Client: Which surface of the bacterial ribonuclease P protein component does this nanobody cover?

The target: MRKPREFHRVYAEGKRFEGRLMTVFIMPSATGFQRLGITASKKAIGNAVQRNRAKRLLRETFRLSKAKLNELETKFDWVLNARRNLLRVKLEQPLKEFRQIVERVKIFELKIKQGEENVKAEAK

The starting nanobody: QVQLVESGGGLVQVGGSLRLSCVVSGSSLFGLSNGWYRQAPGKRREMVADITFGITINYAGSVKGRFTISRDNAKKTSYLQMNNVKPEDTGVYYCRLRAGIDYWGQGTQVTVSS

Folding the sequences together gives this model.
Amino acid sequence: MRKPREFHRVYAEGKRFEGRLMTVFIMPSATGFQRLGITASKKAIGNAVQRNRAKRLLRETFRLSKAKLNELETKFDWVLNARRNLLRVKLEQPLKEFRQIVERVKIFELKIKQGEENVKAEAK
Amino acid sequence: QVQLVESGGGLVQVGGSLRLSCVVSGSSLFGLSNGWYRQAPGKRREMVADITFGITINYAGSVKGRFTISRDNAKKTSYLQMNNVKPEDTGVYYCRLRAGIDYWGQGTQVTVSS
Repeated sequence: MRKPREFHRVYAEGKRFEGRLMTVFIMPSATGFQRLGITASKKAIGNAVQRNRAKRLLRETFRLSKAKLNELETKFDWVLNARRNLLRVKLEQPLKEFRQIVERVKIFELKIKQGEENVKAEAK
Repeated sequence: QVQLVESGGGLVQVGGSLRLSCVVSGSSLFGLSNGWYRQAPGKRREMVADITFGITINYAGSVKGRFTISRDNAKKTSYLQMNNVKPEDTGVYYCRLRAGIDYWGQGTQVTVSS
């Protein structure tokens, strides 16, 4: 479930939502679950201690946002990419930012629903 | 496991019509990206039509106005309606699903006779 290959396409081709503390990429999932991948590069974040802290903040953010994520009708594969400003904050800020991003994802869900009507095969 | 099976290929006269089907098993289709690609002998595989996230449809310039991609999410089936076919439409047509990784079908041959 957390294999790098499975989340590479989400990062490369997913719908992107930018924040000050993270960039979030999503793709509708073939599974019945919201799935999480986290990235923190050496260039953006720094050494292993800093990357591990950034990843822990994002993982905790996602975990504590389950009620908000349950508001979504669609299950997504999520990639949360840490940005440098994440190192300068405590959990409250990424929690608030991520929950705001989920509200924007709800708008994307509406676009999916509308788009599916346009690609629907005609009845025979 | 996700599998894609194309059908509906065959021989068609210039100006004729043909409908290709791609049945997906092991995954839903709703909201996912799927497309059709083709490969003529000696050429690279090229995009023909694509649905991205169920929202955006893209066509190769050479097929716009002639081909239509659609799908039936309840049947997990993607369709490519090919109208007014031309000799250059001859090739093997492949179904693609982008769901975590790329999934490809085995292809179905379309041959346009003059």

Consultant: It covers helices near both ends of the chain, plus neighbouring strands and loops. All structures and outcomes are computed, with effects drawn from comparing predicted complexes rather than from measurement. Numbering runs sequentially along each chain, with no antibody scheme. Binder residues are spelled out, while short names such as Glu116 always mean the target. The baseline is the best design so far.

Client: What about glycine 100 to lysine, in CDR3?

Consultant: Glycine grazes Arg5, Glu6, Arg9 and Met27. The mutant is predicted to bind far worse. Lysine meets Glu6 but sits near Arg35, which probably repels it.

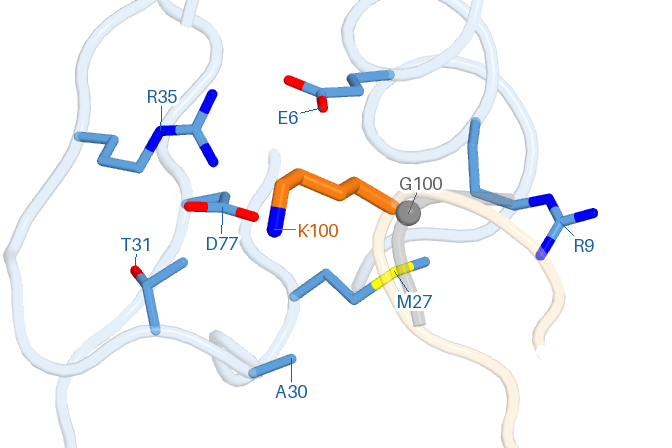
Glycine 100 to lysine near Glu6 and Arg35, with the old residue gray, the new orange and the target blue. The close-ups each come from a single predicted structure, whose polar contacts are dashed; the description keeps to bonds found in a majority of the models.

Client: Leucine 32 to isoleucine, in CDR1?

Consultant: Leucine rests on Pro28. The substitution is expected to help and enters the baseline. Isoleucine also reaches Ala30, so its shape may suit this patch.

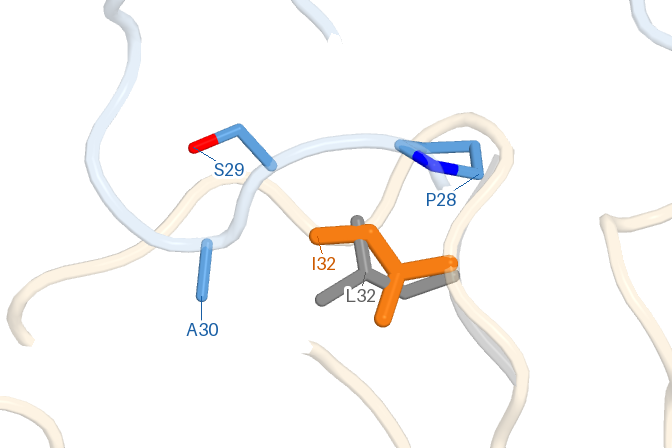
Leucine 32 to isoleucine beside Pro28 and Ala30.

Client: Phenylalanine 30 to tyrosine, isoleucine 32 to leucine and isoleucine 55 to glycine?

Consultant: Phenylalanine touches Ile112, Lys113 and Glu116; isoleucine 32, Pro28 and Ala30; and CDR2's isoleucine 55, Phe108, Lys111 and Ile112. Predicted binding is much worse. Tyrosine loses Lys113 and glycine gives up the helix packing, plausibly the greater cost, though neither is isolated.

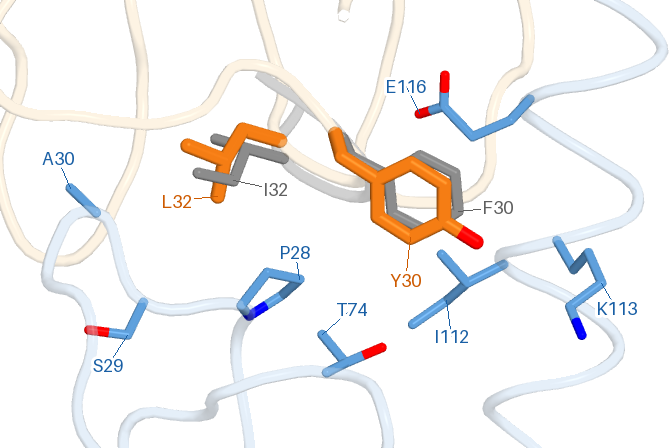
Phenylalanine 30 to tyrosine and isoleucine 32 to leucine, with Ile112 and Pro28.

Client: Serine 27 to arginine, phenylalanine 30 to leucine and glycine 31 to alanine?

Consultant: Serine hydrogen-bonds to Ala30's backbone, phenylalanine lies on the helix, and glycine's backbone bonds to Glu116. The combination is expected to hurt badly. No reliable placement emerges, so contacts cannot explain why.

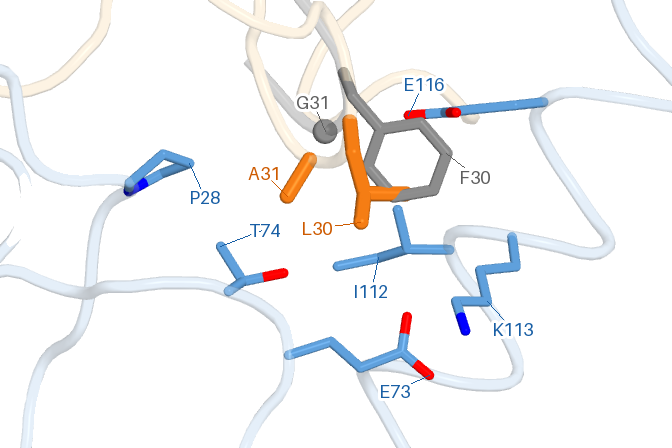
Phenylalanine 30 to leucine and glycine 31 to alanine, with Ile112 and Glu116.

Client: Glycine 100 to serine?

Consultant: In this baseline, glycine shares a backbone hydrogen bond with Arg9. The mutant is predicted to bind better and becomes the baseline. Serine hydrogen-bonds to Glu6, Arg35 and Asp77. A small hydroxyl that both donates and accepts probably suits these mixed charges.

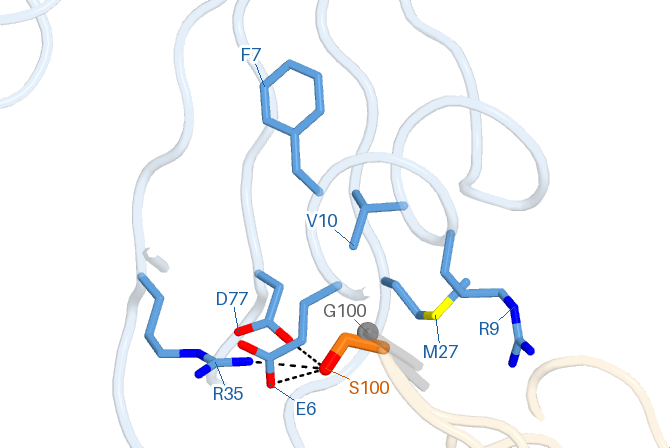
Glycine 100 to serine among Glu6, Arg35 and Asp77.

Client: Isoleucine 57 to leucine, in CDR2?

Consultant: Isoleucine leans on Val119. Predicted binding hardly changes, so the baseline stays. Leucine keeps that contact, apparently serving equally well.

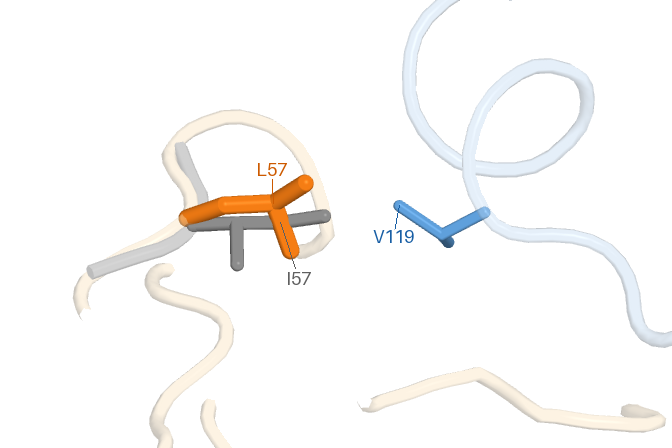
Isoleucine 57 to leucine beside Val119.

Client: Aspartate 102 to serine, in CDR3?

Consultant: Aspartate forms a salt bridge with Arg9. The substitution is expected to be about neutral and is not kept. Both the bridge and alanine 99's backbone bond to Arg9 disappear, suggesting they add little.

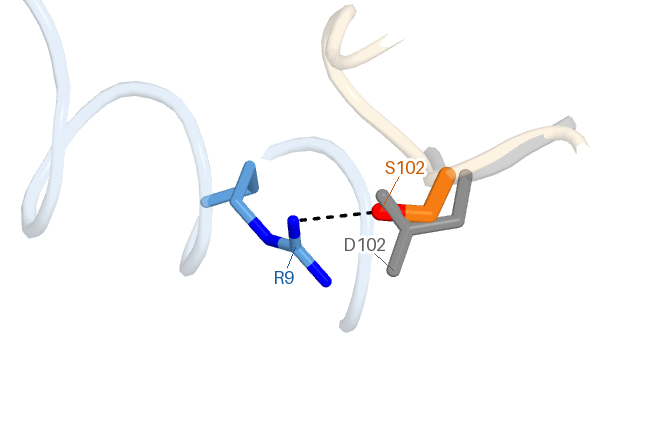
Aspartate 102 to serine beside Arg9.

Client: Isoleucine 51 to glutamate, in CDR2?

Consultant: Isoleucine sits against Val119. This is expected to hurt. Glutamate scarcely reaches Val119, and glycines 31 and 54 lose their backbone bonds to Glu116. A charge probably fits this nonpolar spot poorly.

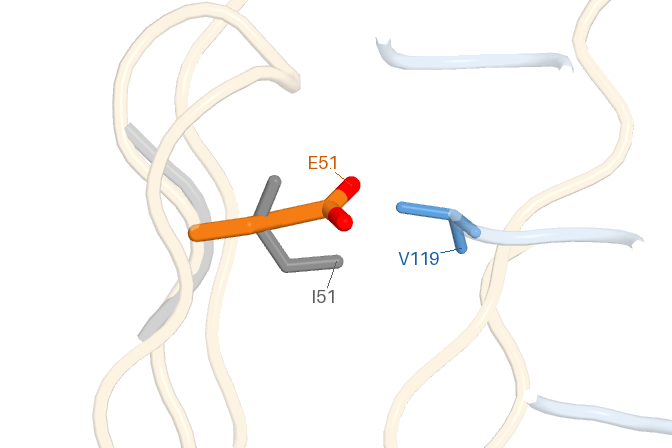
Isoleucine 51 to glutamate beside Val119.

Client: Serine 27 to asparagine, phenylalanine 30 to tyrosine and phenylalanine 53 to leucine?

Consultant: Serine touches Ala30, phenylalanine 30 the helix, and CDR2's phenylalanine 53 Gly14, Pro28 and Phe108. The mutant is predicted to bind far worse. Asparagine keeps Ala30, tyrosine loses Lys113, and leucine makes only glancing contacts. Losing that ring may matter, but the effects are entangled.

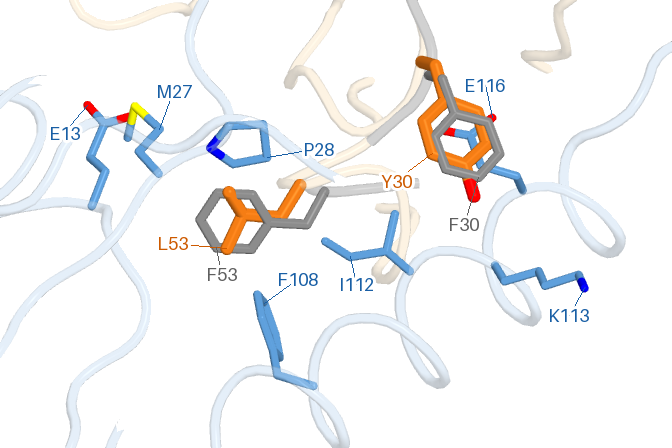
Phenylalanine 53 to leucine and phenylalanine 30 to tyrosine, with Phe108 and Ile112.

Client: Phenylalanine 30 to glutamate?

Consultant: The ring covers Ile112, Lys113 and Glu116. Predicted binding is about the same, and the baseline holds. Glutamate touches only Glu116, so the ring seems dispensable despite its contacts.

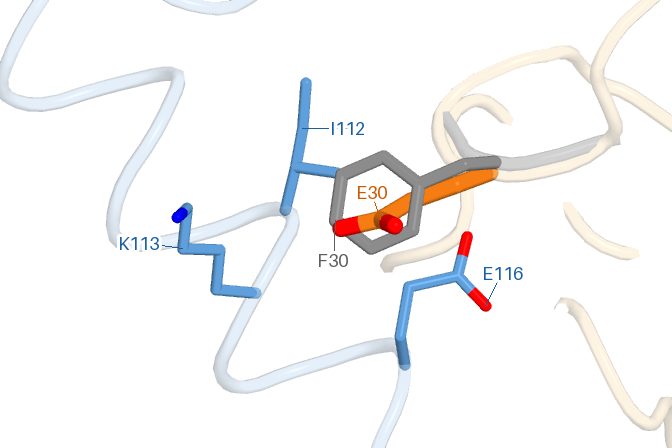
Phenylalanine 30 to glutamate near Ile112, Lys113 and Glu116.

Client: Serine 28 to threonine, isoleucine 51 to valine and isoleucine 57 to valine?

Consultant: Serine, in CDR1, has no lasting target contact, and both isoleucines touch Val119. Together they are expected to help, and all join the baseline. Threonine stays unengaged, valine 51 keeps Val119, and valine 57 only brushes it. These contacts don't explain the gain.

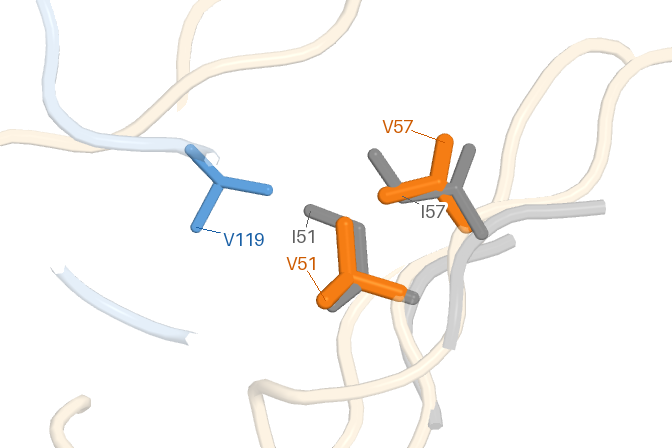
Isoleucines 51 and 57 to valine beside Val119.

Client: Glycine 31, arginine 96 and alanine 99, each to lysine?

Consultant: Glycine's backbone bonds to Glu116; in CDR3, arginine lies near Arg9 and alanine's backbone bonds to it. Far worse binding is predicted. The mutant's position on the target is uncertain, leaving the cause open.

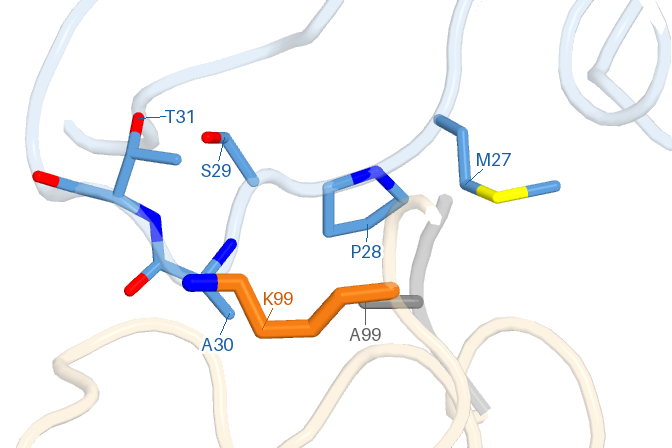
Alanine 99 to lysine, overlaid on the earlier design's pose, near Pro28 and Ala30.

Client: Alanine 99 to phenylalanine?

Consultant: Alanine has that backbone bond to Arg9. The substitution is expected to hurt greatly. The ring settles on Pro28, Ser29 and Ala30, while serine 27 and isoleucine 32 lose Ala30. It probably crowds out CDR1.

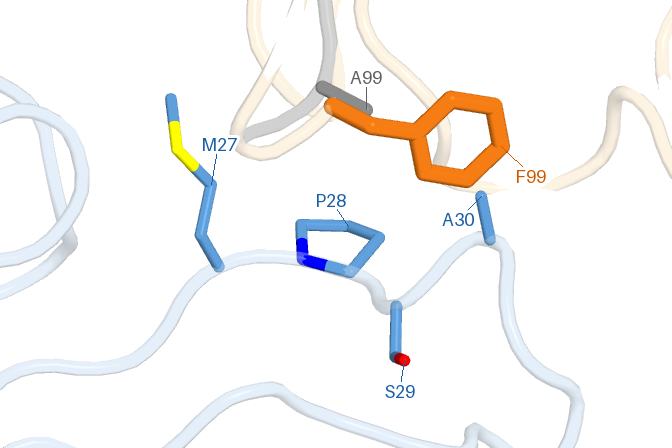
Alanine 99 to phenylalanine beside Pro28, Ser29 and Ala30.

Client: Glycine 54 to tyrosine, in CDR2?

Consultant: Glycine bonds to Glu116, backbone to backbone. The mutant is predicted to bind worse. Tyrosine trades that bond for contact with Lys15 and Phe108, and isoleucine 55 loses Phe108. The bulk likely shifts the loop.

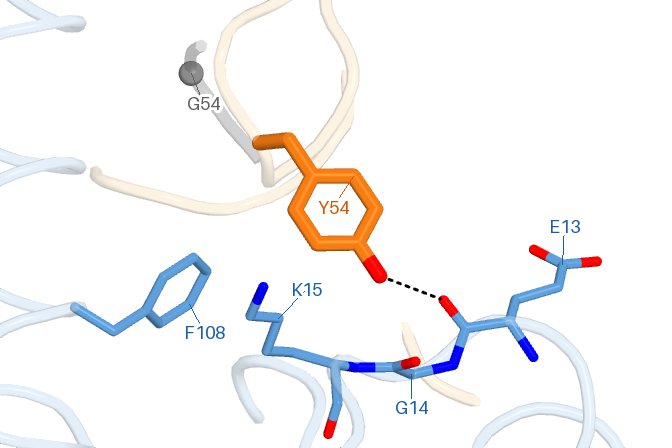
Glycine 54 to tyrosine near Lys15 and Phe108, with the old binder overlaid on the new pose.

Client: Alanine 99 to isoleucine?

Consultant: Again, alanine's backbone holds Arg9. This is expected to hurt. The new side chain takes Ala30 from isoleucine 32, and serine 100 loses its bond to Arg35, which again suggests crowding.

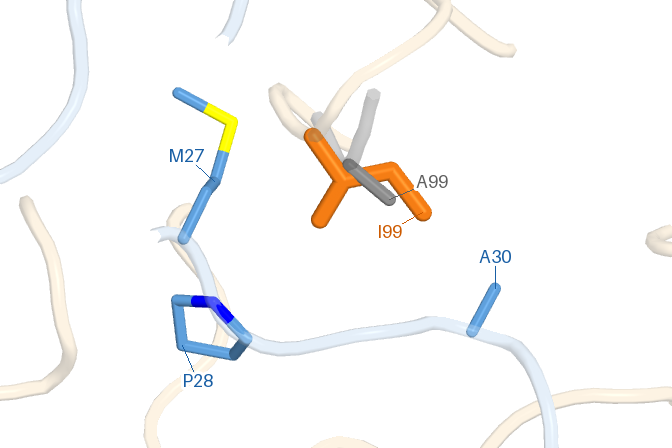
Alanine 99 to isoleucine near Met27, Pro28 and Ala30.

Client: Serine 27 to threonine?

Consultant: Serine rests against Ala30. No real change is predicted, so serine stays. Threonine keeps the contact and bonds to Ala30's backbone, as serine does in an earlier baseline, so they seem interchangeable.

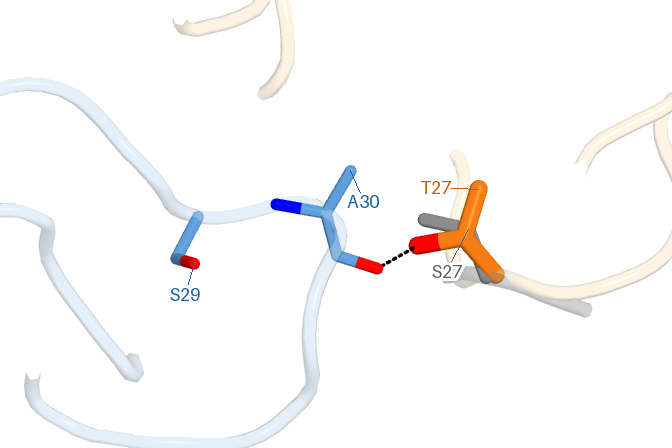
Serine 27 to threonine beside Ser29 and Ala30.

Client: Glycine 26 to valine, phenylalanine 53 to proline and aspartate 102 to serine?

Consultant: Glycine, in CDR1, skims Ala30, phenylalanine touches Pro28 and Phe108, and aspartate pairs with Arg9. Predicted binding is much worse. Valine still skims, serine drops the bridge, proline moves to Gly115 and Glu116, and glycine 54 loses its backbone bond. Since the serine alone appears neutral, proline is the likeliest cause.

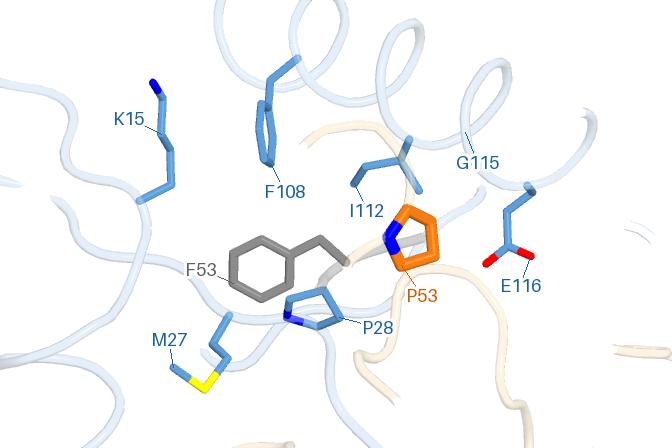
Phenylalanine 53 to proline with Pro28, Phe108, Gly115 and Glu116.

Client: Phenylalanine 53 to leucine, glycine 54 to proline and arginine 96 to serine?

Consultant: Phenylalanine spans Pro28 and Phe108, glycine bonds to Glu116, and arginine neighbours Arg9. The set is expected to hurt severely. Leucine only grazes Ile112, proline touches Phe108, serine has no stable partner, and isoleucine 55 loses its helix contacts. Proline, rigid and lacking a backbone NH, may distort CDR2, though its share is unknown.

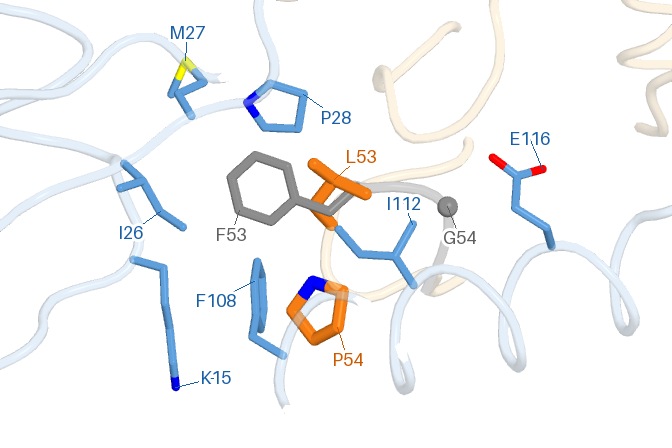
Phenylalanine 53 to leucine and glycine 54 to proline near Phe108 and Ile112.

Client: Which design comes out best?

Consultant: The one carrying threonine 28, isoleucine 32, valines 51 and 57, and serine 100. It is predicted to bind far better than the start, with a confidently modelled interface.

Its sequence: QVQLVESGGGLVQVGGSLRLSCVVSGSTLFGISNGWYRQAPGKRREMVADVTFGITVNYAGSVKGRFTISRDNAKKTSYLQMNNVKPEDTGVYYCRLRASIDYWGQGTQVTVSS

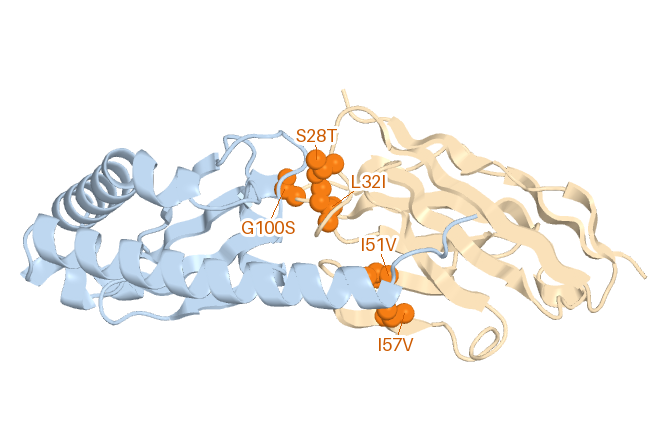
The final complex, with the target pale blue, the binder pale orange and substituted side chains as orange spheres.

Client: So what does this target want?

Consultant: The predictions favor nonpolar packing from CDR2: phenylalanine 53 against Pro28 and Phe108, and isoleucine 55 along the helix, although that evidence comes from combined substitutions. They also favor a nonpolar residue at binder position 51 against Val119, isoleucine 32 beside Ala30, and small, polar serine 100 among Glu6, Arg35 and Asp77.

Glycines 31 and 54 hold Glu116 through their backbones, joined by framework arginine 71 and asparagine 73, whose importance is untested. Binder positions 27, 30, 57 and 102 each tolerate the single substitution tried.

The predictions argue against bulk at binder positions 54 and 99, glutamate at 51, lysine at 100, and combinations that remove the ring at 53 or put proline into CDR2.